Shaping a nanobody against a yeast 3-oxoacyl-[acyl-carrier-protein] reductase

The surface covered by this nanobody consisted of an exposed, partly hydrophobic loop, flanked by a helix bearing a lysine and a strand bearing two arginines. It belonged to 3-oxoacyl-[acyl-carrier-protein] reductase from Saccharomycetaceae. All structures and effects on binding were computed, and none was tested experimentally.

Target sequence: MTNVLPVAIVTGASRGIGKSIVNRLSREGISCIAIASSKKSIEGIKLDDPLMLIHEKQRHRSLAIDLSQWPQWTASEKHFGIDYHENKSGYFPLYDMWKDSDTIYQPTLLVNCAGITQQSLSVRTDVDTITKLMNVNFMSSVSLTNMTLKQMIKNRKRTRADTRTNRPCIINICSVLATSDLTVPGTSVYAASKAALSQYTKVVAQEVNPCNIAIVSISPGLVPATDMLKGLECDGQSHLQKLASTFGTCTPEQIASQVWDIYNSTE

Starting nanobody: QLQLVESGGGLVQAGGSLRLSCTASGSAYYMGWFRQGPGKEREFVASIYWGTGTTYYVDSVKGRFTISRDNAKNTLYLQMNSLKSEDTAVYYCAADTSIGYYYYDHWGKGTRVTVSS

Numbering ran sequentially along each chain, without an antibody scheme. The target's helix presented Glu43, Lys46 and Leu47, its loop Pro50 through Ile54, and its strand Arg59, His60 and Arg61. At the start, binder Asp96 formed a salt bridge with target Lys46, while binder Tyr102 touched helix, loop and strand. Each round mutated the best design so far, called the parent.

Round 1 introduced Ile99Pro, which was predicted to bind about as well as the parent. The isoleucine had rested against target Lys46 and Leu47, whereas proline only grazed Lys46, and the backbone hydrogen bond between binder Gly100 and target Ser62 disappeared. Those contacts apparently contributed little here. The parent was kept.

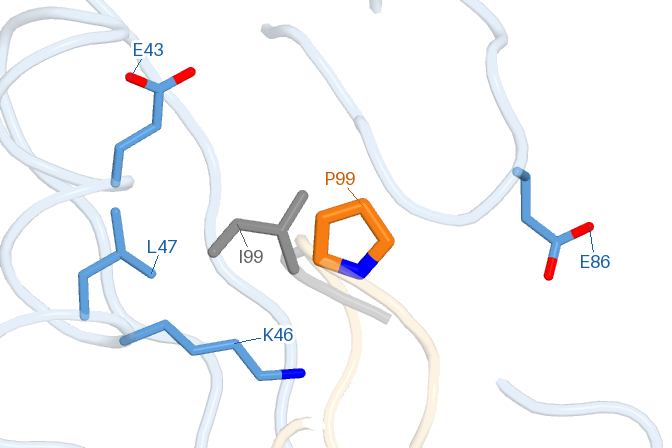
Ile99Pro near target Glu43, Lys46 and Leu47, with the old side chain gray, the new one orange and target residues blue. Here and below, any dashes link polar atoms that lie close in one sampled model; the description keeps to bonds found in a majority of the models.

With Tyr56Arg/Gly100Asp/Tyr103Phe in round 2, binding was expected to be comparable. Arginine took over the contact with target Met52, and phenylalanine the one with target Arg59. Aspartate kept the bond to target Ser62, which involved only backbone atoms. Although binder Ser98 lost a hydrogen bond to target His85, each replacement did much the same job as before. The parent stayed.

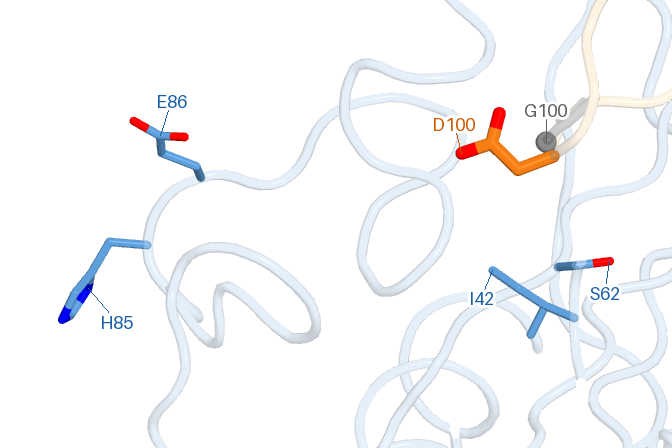
Gly100Asp beside target Ile42, Ser62, His85 and Glu86.

For Tyr30Arg/Tyr49Asp/Tyr103Arg in round 3, modelled association was strongly disfavored. Binder Tyr30 and Tyr49 had both leaned on target Pro50 and hydrogen-bonded to the target backbone, while binder Tyr103 lay against target Arg59. The variant could not be placed reliably, so its contacts were unknown. Putting charges beside the nonpolar proline was one plausible cost.

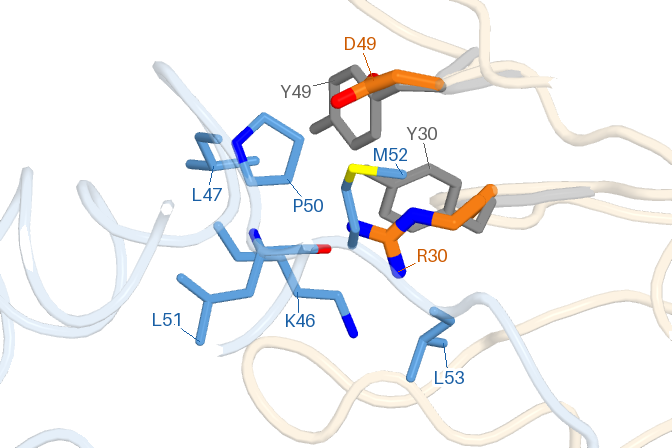
Tyr30Arg and Tyr49Asp, overlaid on the parent's pose, near target Lys46, Pro50 and Leu51.

Round 4 tested Tyr101Asp alone, and it was predicted to bind better than the parent. The tyrosine had lain against target Arg61 and His85 and hydrogen-bonded to the backbone of target Met97. Aspartate traded these contacts for a salt bridge with Arg61, while its backbone kept a hydrogen bond to target Lys46. Pairing a carboxylate with the basic strand seemed worth more than the ring's broader contact. This variant became the parent.

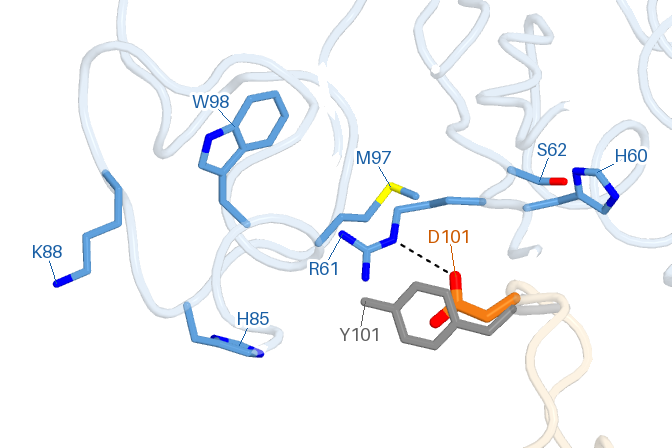
Tyr101Asp among target Arg61, His85, Met97 and Trp98.

With Ser47Lys/Asp101Glu/Tyr104Asn in round 5, binding was expected to be far poorer. Binder Ser47 had only brushed target Leu53, whereas binder Tyr104 had packed against it and bonded to its backbone. Glutamate preserved the charge at binder position 101 but lengthened the side chain. No dependable pose emerged to show which change mattered.

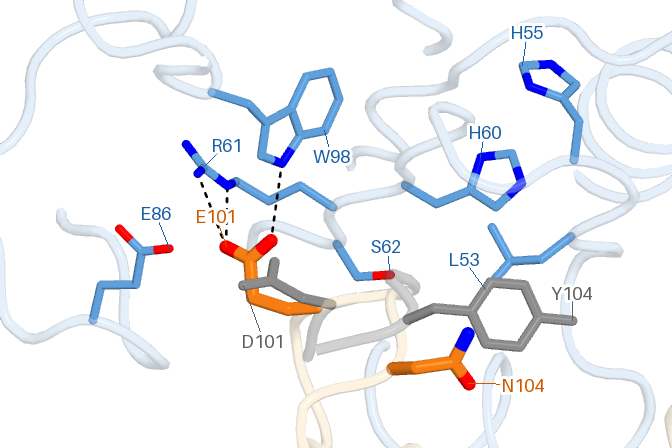
Asp101Glu and Tyr104Asn with target Leu53, His55, Arg61 and Trp98.

For Tyr29Ile/Tyr49Met/Ile99Trp in round 6, computed association was less favorable than the parent's. Isoleucine still touched target Lys46, and tryptophan met target Lys46 and Leu47 in place of Glu43 and Leu47. Methionine stayed on target Pro50 but lacked tyrosine's hydrogen bond to the Lys46 backbone. Binder Tyr30 and Tyr102 also lost their bonds to the backbone of target Leu51, suggesting that packing did not compensate for the missing polar contacts.

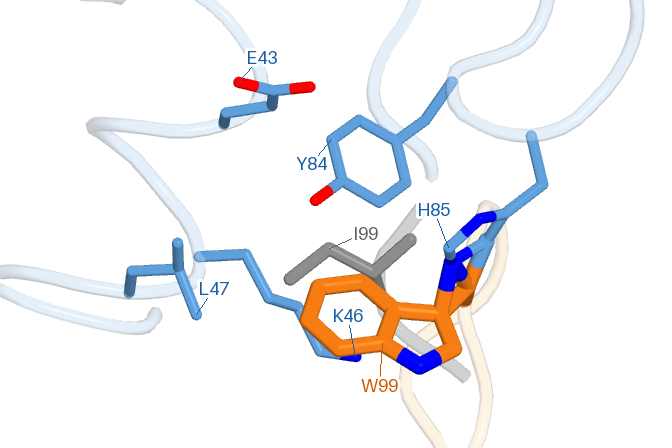
Ile99Trp near target Glu43, Lys46 and Leu47.

Round 7 brought Tyr29Arg/Tyr49Asn/Asp101Ser, predicted to bind worse than the parent. Neither arginine nor serine held a steady contact, which removed packing on target Lys46 and the salt bridge to target Arg61. Asparagine reached target Pro50 but made no bond to the Lys46 backbone. The result fitted a role for the salt bridge without isolating it.

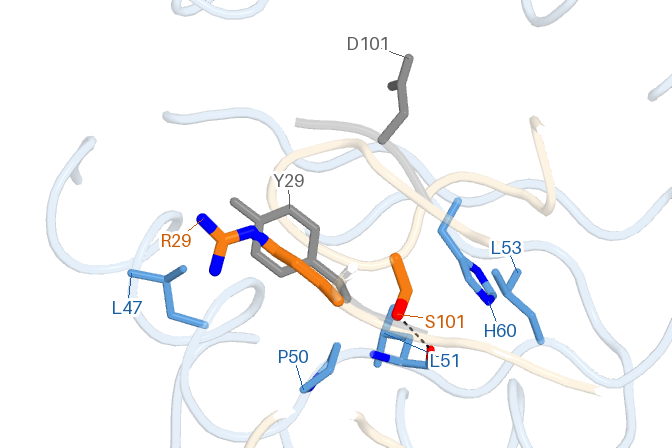
Asp101Ser and Tyr29Arg, with the parent overlaid on the new pose, near target Leu47, Pro50 and His60.

With Tyr29Met/Tyr56Lys/Tyr102Asp in round 8, expected binding fell sharply. Binder Tyr29 had touched target Lys46, and binder Tyr56 target Met52 and Ile54. Binder Tyr102 had nestled among target Lys46, Pro50, Leu51, Leu53 and His60. Burying a carboxylate there might have been costly, but the variant's placement was too uncertain to tell.

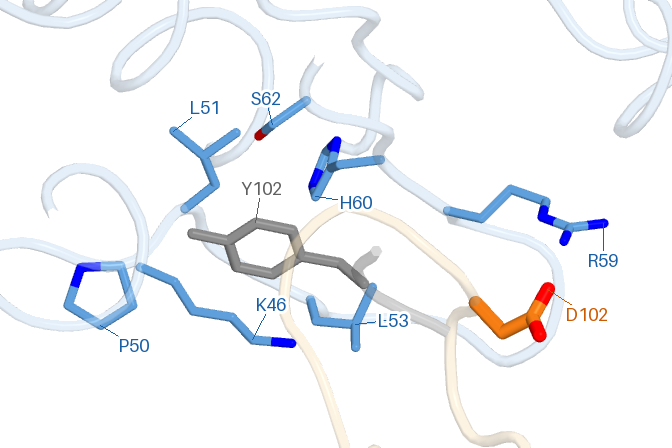
Tyr102Asp, overlaid on the parent's pose, among target Lys46, Pro50, Leu51, Leu53 and His60.

For Tyr29Trp/Ile99Gln/Tyr104Thr in round 9, modelled association was disfavored. Tryptophan covered target Leu47 as well as Lys46, but glutamine lost isoleucine's hold on the helix. Threonine scarcely reached target Leu53, giving up tyrosine's packing and hydrogen bond. It was perhaps too small and polar to partner that leucine.

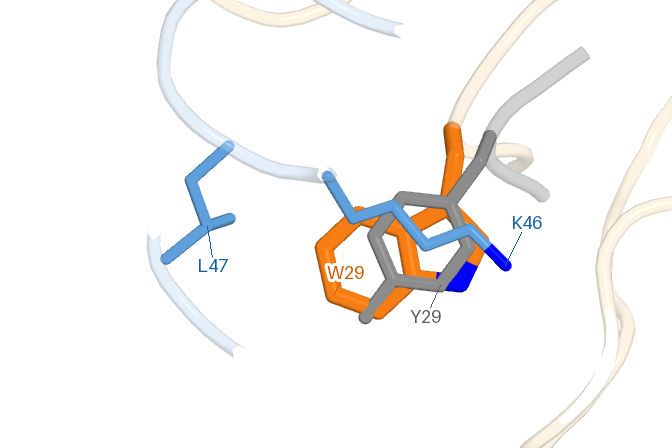
Tyr29Trp beside target Lys46 and Leu47.

Round 10 combined Gly100Arg/Tyr102Ser/Tyr104Ile, predicted to bind better than the parent. Serine surrendered most of tyrosine's packing, yet kept its contact and backbone pairing with target His60 and hydrogen-bonded to target Lys46. Isoleucine maintained nonpolar contact with target Leu53, whose backbone now bonded to binder Tyr30 instead of Tyr104. Arginine merely grazed target Asp83 and lost glycine's bond to target Ser62. Removing two bulky rings may have let the interface settle differently, though no single mutation could be credited. All three joined Asp101 in the new parent.

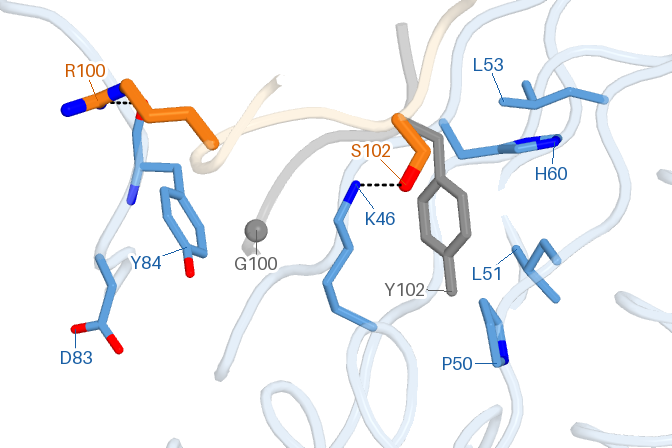
Tyr102Ser and Gly100Arg with target Lys46, Leu53, His60 and Asp83.

With Tyr49Asp/Ser102Tyr/Tyr103Arg in round 11, binding was expected to be poorer. Aspartate retained contact with target Pro50 but lost tyrosine's packing on target Met52 and its bonds to the loop backbone. The restored binder Tyr102 added packing and bonded to the backbone of target Lys46, while binder Asp101 lost hydrogen bonds to target Lys46 and Trp98. Arginine still lay against target Arg59, now bringing like charges together. Blame could not be divided among these changes.

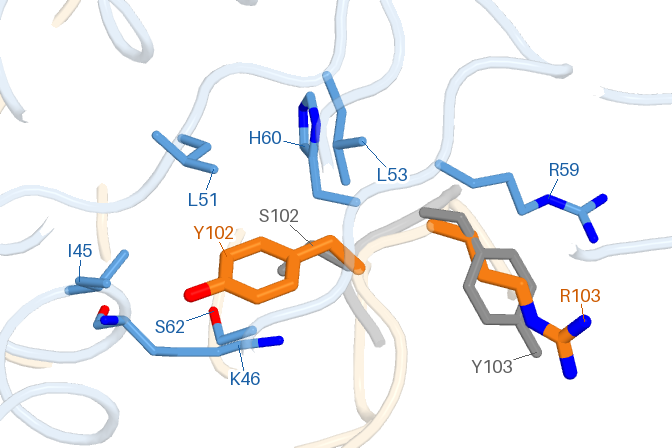
Ser102Tyr and Tyr103Arg near target Lys46, Leu51, Arg59 and His60.

For Tyr30Arg/Asp96Ser/Ser102Leu in round 12, computed association was much less favorable. Target Lys46 lost its salt bridge with binder Asp96 and its hydrogen bonds with binder Ser102, Ser98 and Asp101, although it gained one with the backbone of binder Ile99. Arginine bonded to the backbone of target Leu51 but abandoned tyrosine's contacts with target Leu53. Since leucine preserved the pairing with target His60, stripping polar partners from the lysine looked a likelier contributor.

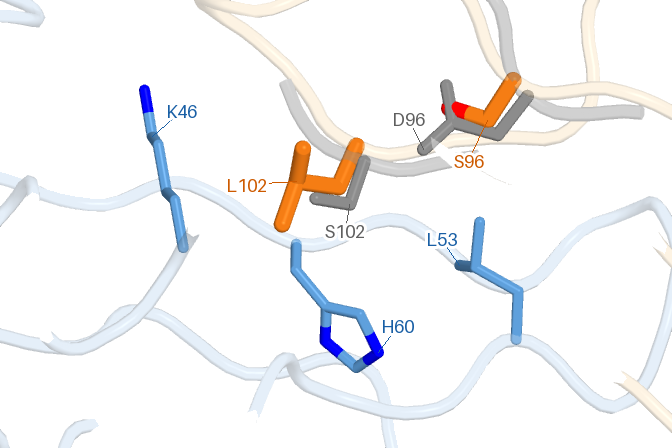
Ser102Leu and Asp96Ser beside target Lys46, Leu53 and His60.

Round 13 introduced Tyr49Leu/Ile99Phe/Tyr103Arg, predicted to bind better than the parent. Leucine gave up tyrosine's hydrogen bonds to the loop and sat against target Asp49 and Pro50. Binder Ile99 had by then lost steady contact, whereas phenylalanine reached target Glu43 and Lys46, whose aliphatic stems can support a ring. Arginine again lay against target Arg59, so that like-charge approach was at least tolerable. The new packing plausibly outweighed the losses, and all three mutations were carried forward.

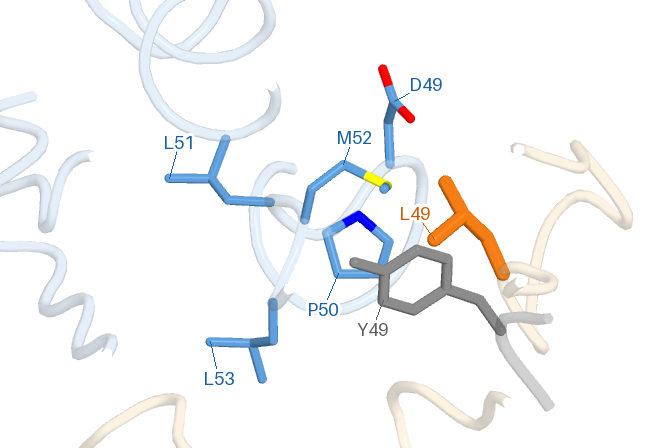
Tyr49Leu along the target loop from Asp49 to Leu53.

With Tyr29Asp/Asp101Tyr/Ile104Tyr in round 14, binding was expected to be far weaker. Aspartate gained a salt bridge to target Lys46 but lost contact with target Leu47, and binder Tyr104 regained its bond to the backbone of target Leu53. Binder Tyr101 only rested on target Arg61, forfeiting the salt bridge and a hydrogen bond to target Trp98. Round 4 made that reversal a reasonable suspect, and a new salt bridge elsewhere did not rescue the variant.

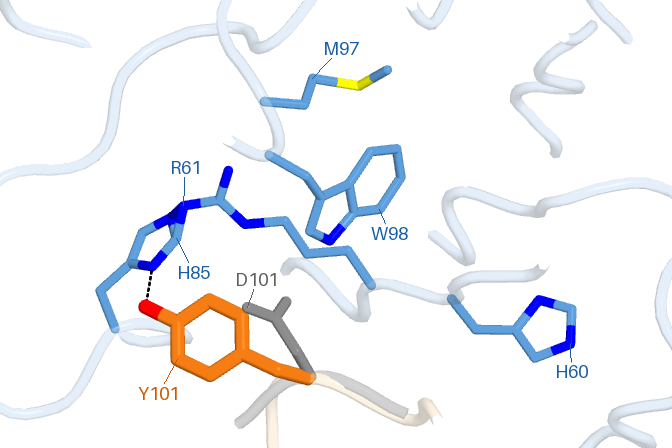
Asp101Tyr among target Arg61, His85, Met97 and Trp98.

The best design was therefore that of round 13, carrying Tyr49Leu/Ile99Phe/Gly100Arg/Tyr101Asp/Tyr102Ser/Tyr103Arg/Tyr104Ile. Its interface was modelled with confidence, and it was predicted to bind far better than the starting nanobody.

Final nanobody: QLQLVESGGGLVQAGGSLRLSCTASGSAYYMGWFRQGPGKEREFVASILWGTGTTYYVDSVKGRFTISRDNAKNTLYLQMNSLKSEDTAVYYCAADTSFRDSRIDHWGKGTRVTVSS

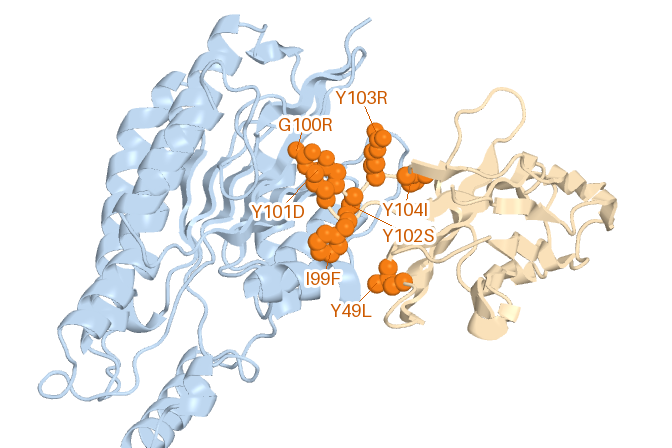
The final complex, with the target pale blue, the binder pale orange and side chains that differ from the start as orange spheres.

Overall, the predictions favored acidic partners for two of the target's basic residues: binder Asp96 for Lys46 and binder Asp101 for Arg61, the latter being the only gain traced to a single mutation. They also favored a binder with a small, polar Ser102 between target Lys46 and His60, aromatic Tyr29 and Phe99 against the helix, and Tyr30, Leu49 and Ile104 offering nonpolar surface to the loop. Binder positions 56, 100 and 103 tolerated charged replacements.

The predictions disfavored combinations that removed either aspartate, replaced binder Tyr29 or Tyr30, put short polar side chains at binder positions 49 or 104, or placed aspartate or leucine at 102. Because those mutations always came in groups, each remained a caution, with its individual cost unknown.